Side-chain swaps in a nanobody designed against a phage gp6-like connector protein

The target was a phage gp6-like head-tail connector protein from Eubacteriales, possibly a single domain of it.

Target sequence: MTVSLEEVKLYLRVDSNEEDELITSFIFTIEELCEGVLRRPLTEFAIVPETIKQAILYGVGCLYEQREIADIKAILVFLKSVLFSYRQEEW

Starting nanobody, numbered sequentially along the chain: QVQLVESGGGLVQAGGSLRLSCAASGYISNIRLMGWFRQAPGKEREGVAAMTASGRFTLYADSVKGRFTISRDKGKNTVYLQMDSLKPEDTATYYCAAIEVTSSLEVQIHWGQGTQVTVSS

Co-folded model of the target and the binder:
Amino acid sequence: MTVSLEEVKLYLRVDSNEEDELITSFIFTIEELCEGVLRRPLTEFAIVPETIKQAILYGVGCLYEQREIADIKAILVFLKSVLFSYRQEEW
Amino acid sequence: QVQLVESGGGLVQAGGSLRLSCAASGYISNIRLMGWFRQAPGKEREGVAAMTASGRFTLYADSVKGRFTISRDKGKNTVYLQMDSLKPEDTATYYCAAIEVTSSLEVQIHWGQGTQVTVSS
Repeated sequence: MTVSLEEVKLYLRVDSNEEDELITSFIFTIEELCEGVLRRPLTEFAIVPETIKQAILYGVGCLYEQREIADIKAILVFLKSVLFSYRQEEW
Repeated sequence: QVQLVESGGGLVQAGGSLRLSCAASGYISNIRLMGWFRQAPGKEREGVAAMTASGRFTLYADSVKGRFTISRDKGKNTVYLQMDSLKPEDTATYYCAAIEVTSSLEVQIHWGQGTQVTVSS
């Protein structure tokens, strides 16, 4: 994982462990979305840029806030725009 | 229907500050995300700042990080963009955006009319 569960819990202001599996699933989901936007795996970065880390935190925040009604397409609108400069242009 | 009205643009010298406002009216419960885009002449529209409907979670473009702050006023359904340390490169028309997911699960972006920001050197 590019961000730790503890980092994300601090970002979300979550004090308990009851949602750890849920939050972990959100982290994986958003990391996968970011890799799609970037057209390359996050492991390709020697040091993941702070903007990409902040985008992951934001995406997890969106999922956490919206839960069952979350919409990935809506989250992608701003992620695509903000991450554009990091995108692999071979496509 | 959601209607967005921007205000607060103007002419300012480099290093100055402006605060943009976006007043939202209409049915807001289907709005998932709100934010600001900008478009300079001859360029494509680019995202500047985004926030979730609650205002808890935000995202910024690299070009504005640390200088711009998105916020909202819960009592007025108003979203703000505080722009500090303005540069001539920030000159653009700024658009408020609200992202709706319709009952047919389509993503629809609602745009304001835009407000001009001009930063002189």

Every structure and outcome below came from computational prediction, and none was measured in an experiment.

Design 1 swapped S to D at position 29 and R to Q at 32 in CDR1, and T to S at 58 in CDR2. It underperformed the parent sequence, the starting nanobody, in silico. Binder S29 had no stable contact, R32 only grazed the target's Q66 and I69, and T58 grazed its Y11 and Y58. The variant could not be placed reliably, which these faint contacts did not explain.

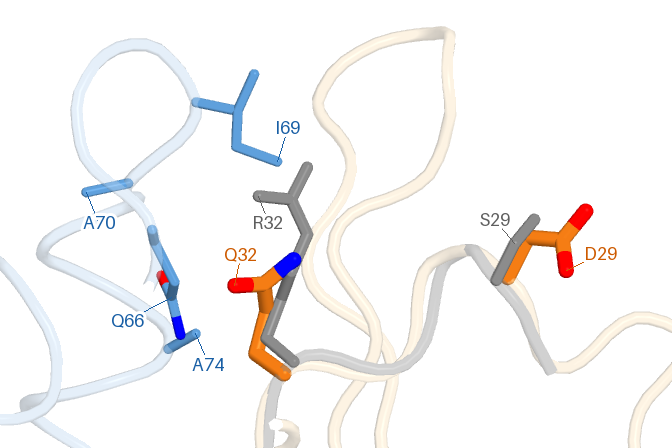
R to Q at 32 and S to D at 29, overlaid on the parent's pose near target Q66, I69, A70 and A74, with old side chains gray, new ones orange and target residues blue. In every panel, a dashed line is a polar contact in that particular model; the discussion ignores those that don't recur across predictions.

Design 2, with A to D at position 50 and R to W at 56 in CDR2, underperformed by a wide margin, and its binding mode was uncertain. Binder A50 had rested against target F78, while R56 had hydrogen-bonded to the backbone of target L12. A carboxylate beside an aromatic ring was probably costly, and tryptophan may have lacked arginine's flexible reach.

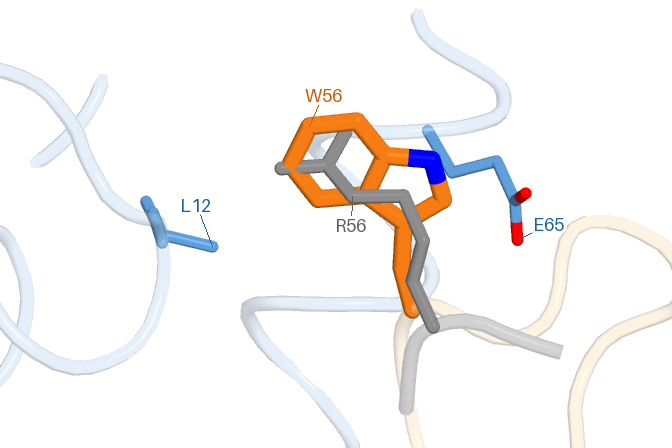
R to W at 56, overlaid on the parent's pose near target L12 and E65.

Design 3 changed F to Y at position 57 and L to S at 59, both in CDR2, and greatly underperformed. Binder F57 had lain against the target's Y11, L12 and G61, and L59 against its Q54, A55, Y58 and V82. No dependable complex emerged. Both swaps put hydroxyl groups on largely nonpolar surfaces, and serine would also have left much of leucine's space empty.

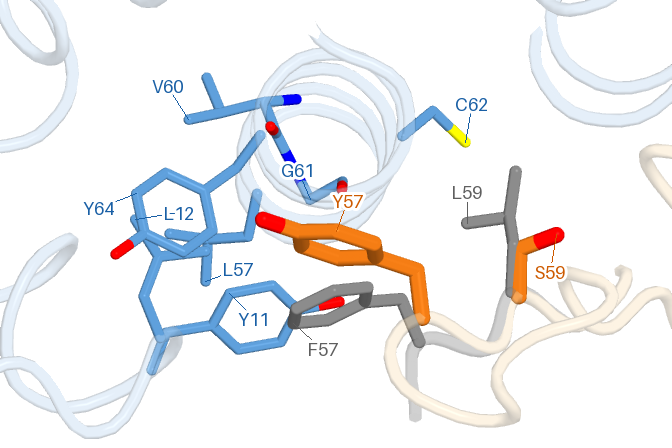
F to Y at 57 and L to S at 59, overlaid on the parent's pose near target Y11, L12, G61 and C62.

In design 4, A to G at position 53 and L to V at 59 in CDR2, with V to I at 107 in CDR3, also underperformed heavily. Binder A53 had skimmed target E65, and V107 had touched target K73. The variant's placement was unresolved, but valine, being shorter and branched near the backbone, may have failed to fill the site of binder L59.

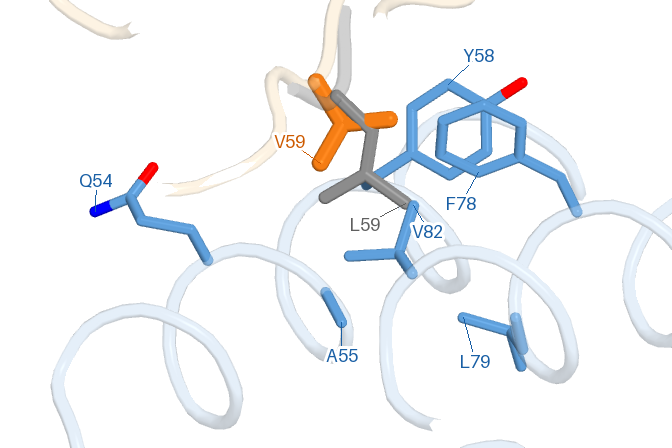
L to V at 59, with target Q54, A55, Y58 and V82.

Design 5 combined R to N at position 32, T to S at 58 and I to D at 109, and it underperformed. The first two swaps affected marginal contacts, whereas binder I109 in CDR3 had leaned on target V77. With no trustworthy model of the complex, one possible explanation was that aspartate put a charge against this hydrophobic partner.

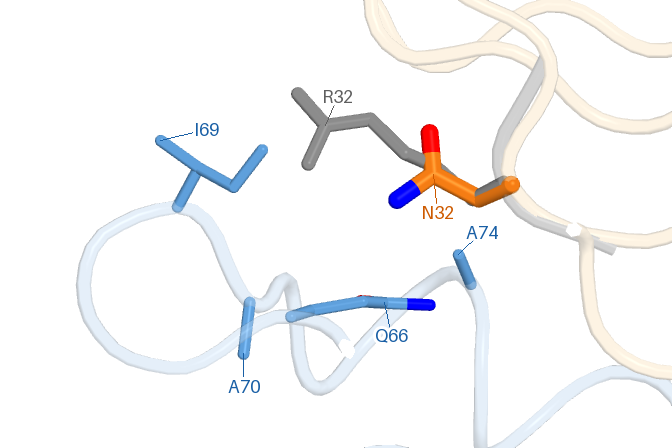
R to N at 32, overlaid on the parent's pose near target Q66, I69, A70 and A74.

Two CDR1 swaps, R to S at position 32 and L to F at 33, made design 6, which underperformed the parent sequence. Binder L33 had contacted target A74, and the new contacts could not be established. A rigid ring may have crowded that spot, although the loss of binder R32 could also have contributed.

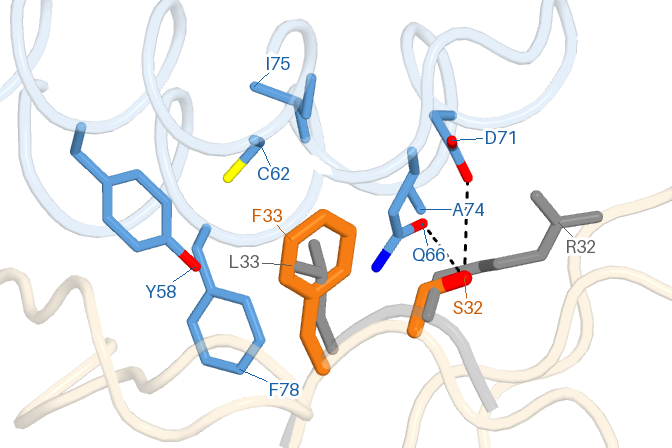
L to F at 33 and R to S at 32, with target Y58, Q66, A74 and F78.

Design 7 carried I to T at position 28 and R to Y at 32 in CDR1, plus I to D at 109 in CDR3. It underperformed severely and had no well-defined position on the target. Binder I28 had made no lasting contact, and aspartate again replaced the hydrophobic partner of target V77. The contacts did not show why the drop exceeded that of design 5.

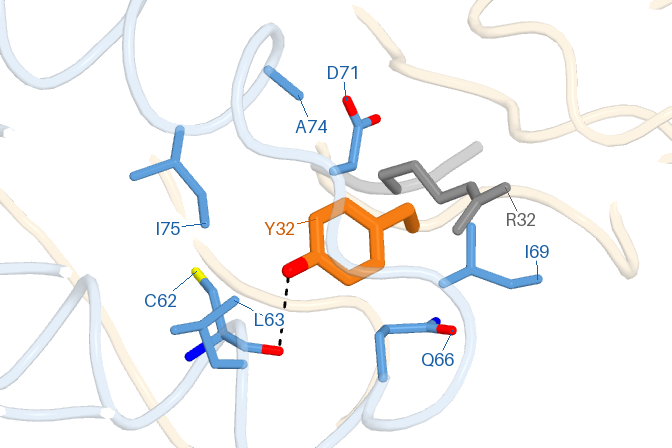
R to Y at 32, with target Q66, I69, D71 and A74.

Design 8 introduced M to W at position 34 in CDR1, with R to F at 56 and L to F at 59 in CDR2, and underperformed. Binder M34 had only brushed target F78. Phenylalanine at 56 could not supply the side-chain hydrogen bond to target L12, and at 59 it may have been too bulky, but the model was too uncertain to tell.

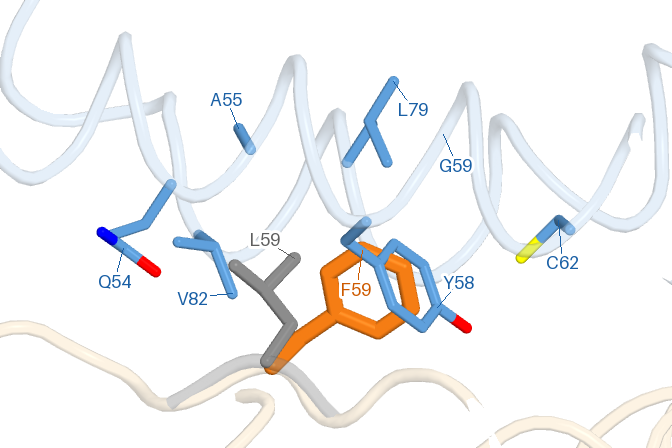
L to F at 59, overlaid on the parent's pose near target Q54, A55, Y58 and V82.

Design 9, with L to F at position 33, T to V at 52 and R to K at 56, underperformed as well. Binder T52 in CDR2 had touched target C62 and hydrogen-bonded to target E65. Valine kept its shape but lacked the hydroxyl, while lysine at 56 kept the charge with less reach. Either, or the ring at 33, could have contributed to the failure to find a reliable fit.

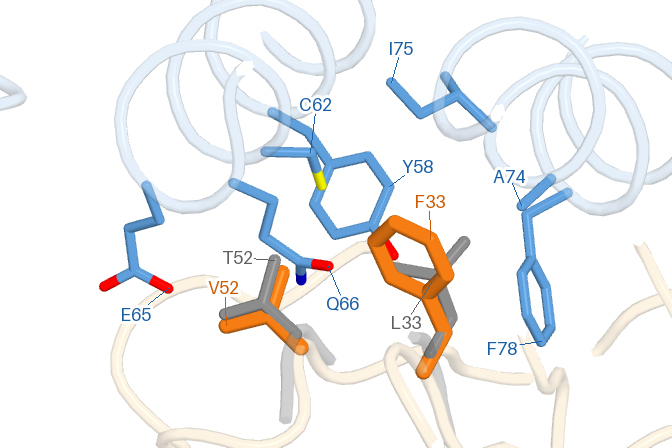
L to F at 33 and T to V at 52, with target C62, E65, A74 and F78.

Design 10 swapped L to S at position 33, T to S at 52 and Q to Y at 108, and outperformed the parent sequence by a wide margin in silico. Binder S33 gave up leucine's contact with target A74, instead hydrogen-bonding to target Y58 and touching target F78. Binder S52 kept the hydrogen bond to target E65 but lost the contact with C62, and position 108 in CDR3 made no persistent contact before or after.

Elsewhere, binder R32 formed a salt bridge with target E68, binder F57 reached target Y58, and binder V101 shifted from target D71 to A70. The smaller side chains may have let the loops settle closer, though no swap was tested alone. All three were carried forward as the new parent sequence.

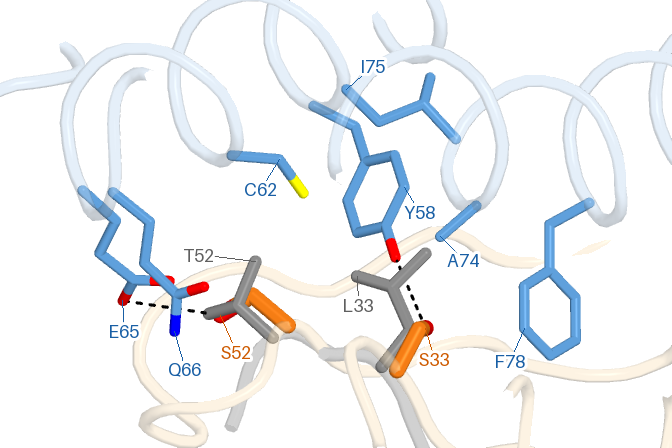
L to S at 33 and T to S at 52, with target Y58, C62, E65, A74 and F78.

Design 11 added A to G at position 53 in CDR2, with S to E at 103 and L to G at 105 in CDR3, and outperformed its parent. Where alanine had skimmed the target's E65 and Q66, binder G53 made a backbone hydrogen bond to E65. Binder G105 lost leucine's contacts with the target's I69, A70 and K73 and merely grazed D71, while binder V107 gained target A74. Position 103 had no stable partner in either form.

Glycine may have helped the backbone approach the target's carboxylate, although the same swap at 53 had been part of design 4, on a different parent and with different companions. Design 11 became the parent sequence.

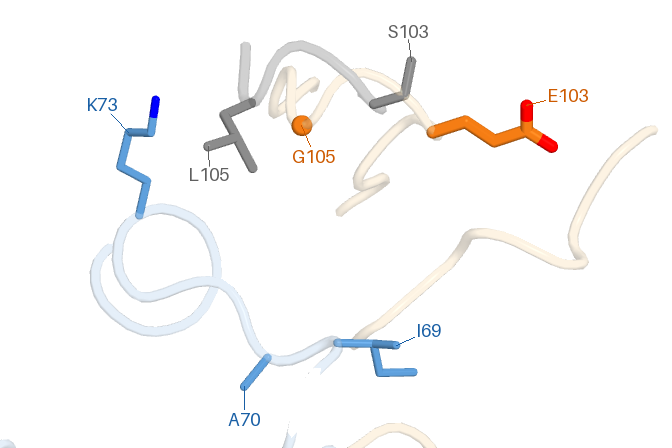
L to G at 105 and S to E at 103, with target I69, A70 and K73.

With S to D at position 29 and V to R at 101, design 12 outperformed the parent sequence. Binder V101 in CDR3 had simply touched target D71, whereas arginine formed a salt bridge with it and also lay against target I69. Framework F37 of the binder gained contact with target V77. Because position 29 still had no stable contact, the charge pairing was the likelier source of the gain. Both swaps entered the parent sequence.

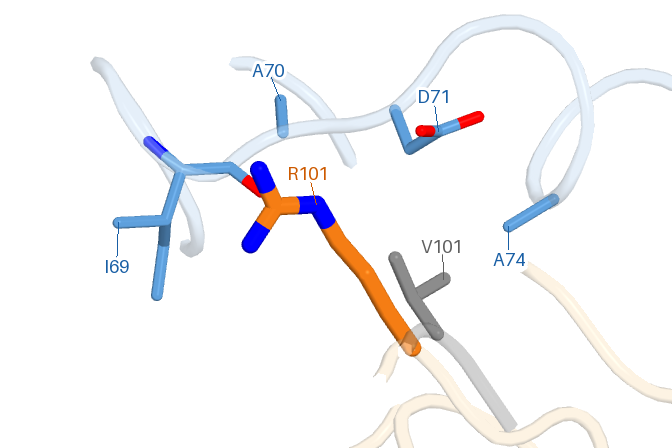
V to R at 101, with target I69, A70, D71 and A74.

Design 13 changed S to V at position 33 and R to Y at 101, and greatly underperformed. Binder S33 only brushed the target's Y58 and F78 in this parent, and valine pressed against F78. Binder Y101 touched target A70 but lost I69 and the D71 salt bridge. Binder L59 gained target F78, while binder F57 lost target Y58. The added nonpolar contacts apparently did not make up for these losses.

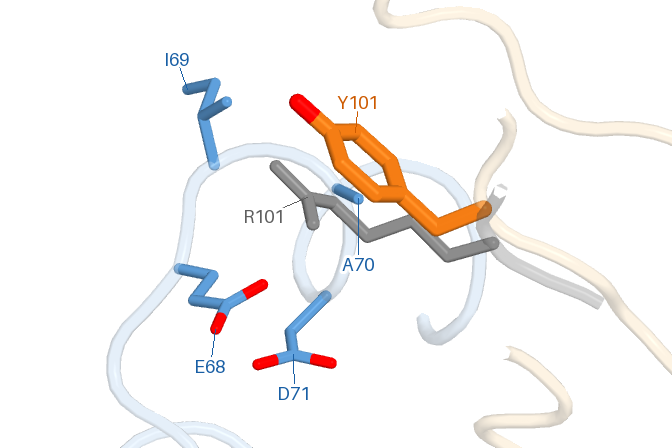
R to Y at 101, with target E68, I69, A70 and D71.

In design 14, S to E at position 54, L to P at 59 and I to V at 99 underperformed heavily. Binder S54 in CDR2 had hydrogen-bonded to target E65 through both backbone and side chain, and binder I99 in CDR3 had covered the target's A74, V77 and F78. No credible arrangement was predicted. Glutamate probably repelled E65, proline may have distorted the strand, and valine offered less hydrophobic surface.

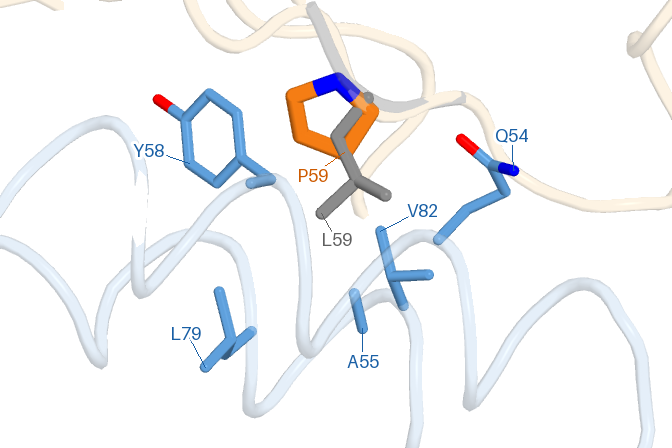
L to P at 59, overlaid on the parent's pose near target Q54, A55, Y58 and V82.

Design 15 made three CDR2 swaps, S to G at position 52, S to Y at 54 and T to D at 58, and underperformed by a large margin. Binder positions 52, 53 and 54 all lost their hydrogen bonds to target E65. Binder G52 only grazed the target's Y58 and C62, Y54 lay against its E65 and Q66, and D58 remained marginal. Binder R56 formed a salt bridge with E65 but came close to the like-charged target R13, and binder F37 and A50 lost target V77 and Y58, respectively. Dismantling the network around E65 was the most plausible cause.

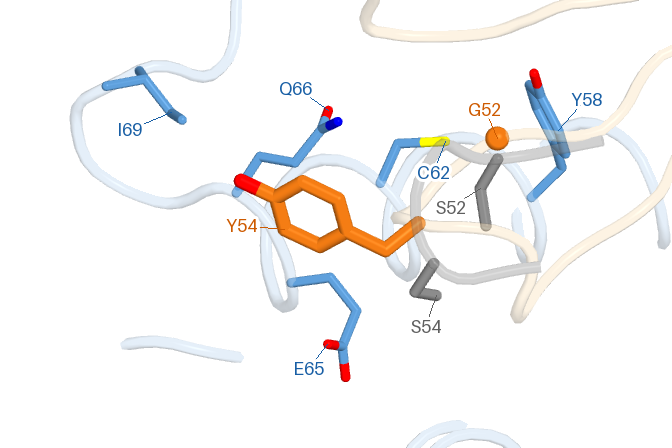
S to Y at 54 and S to G at 52, with target Y58, C62, E65 and Q66.

Design 16, with G to N at position 35 in CDR1, S to Y at 54 and R to P at 101, underperformed. Binder N35 made fuller contact with target F78 than glycine had. Binder Y54 kept the backbone hydrogen bond to target E65 but not the side-chain one, and P101 lost the target's I69 and D71. The binder gained hydrogen bonds from R32 to target Q66 and from the G105 backbone to target K73, and its L59 moved from target V82 to F78. These gains apparently did not offset the lost polar contacts and weaker packing at the target's V77 and Y86.

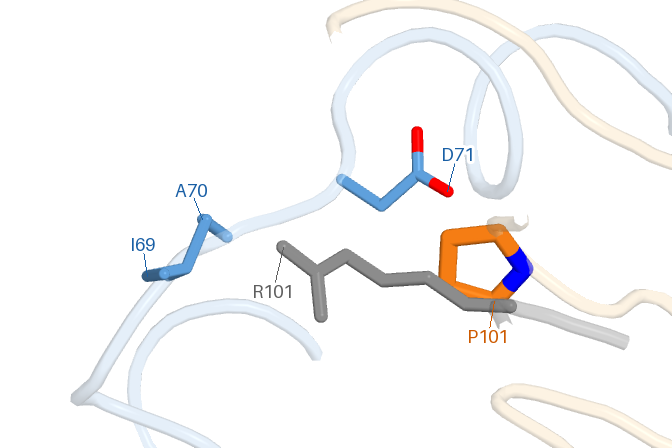
R to P at 101, with target I69, A70 and D71.

Design 17 swapped I to M at position 99 and R to Y at 101 in CDR3, and greatly underperformed in silico. Binder M99 retained the contacts with the target's A74, V77 and F78, but Y101 only skimmed target A70. Binder E106 gained a salt bridge with target K73, and binder D62 lost packing against target Y86. As in design 13, losing the salt bridge to target D71 was the likely cost.

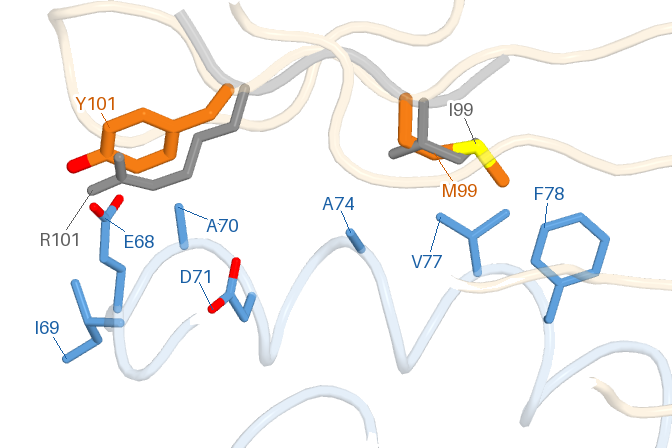
I to M at 99 and R to Y at 101, with target D71, A74, V77 and F78.

Design 12 was the best overall, carrying the swaps of designs 10, 11 and 12. It far outperformed the starting nanobody in silico, and its interface was predicted with confidence.

Final sequence: QVQLVESGGGLVQAGGSLRLSCAASGYIDNIRSMGWFRQAPGKEREGVAAMSGSGRFTLYADSVKGRFTISRDKGKNTVYLQMDSLKPEDTATYYCAAIERTESGEVYIHWGQGTQVTVSS

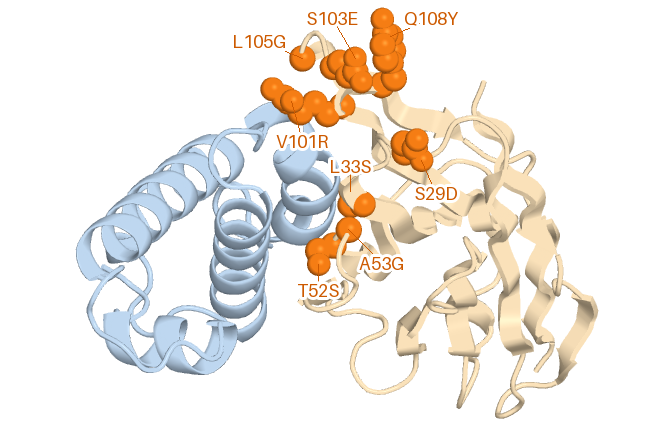
The whole final complex, with the target pale blue, the binder pale orange and side chains that differ from the start as orange spheres.

The predictions favored a binder that met the target's acidic residues with polar partners and covered its helices with nonpolar side chains. Target E65 was best served by small residues, binder S52, G53 and S54, donating hydrogen bonds. Target D71 favored a long, positively charged R101, and the backbone of target L12 was held by binder R56. Binder F37, A50, I99 and I109 covered the patch around the target's V77 and F78, with V107 beside its K73 and A74. Binder F57 sat against the target's Y11, L12, Y58 and G61, and L59 against its Q54, A55, Y58 and V82. In the binder's framework, G47 hydrogen-bonded to target S81, D62 to target T51 and Y86, and K65 to target T51.

The predictions favored a small serine at binder position 33 and disfavored designs that replaced R32, R56, L59 or R101, put aspartate at 50 or 109, removed the hydroxyl at 52, or put a bulky or acidic residue at 54. Because every design combined several swaps, these preferences at single positions remained inferences.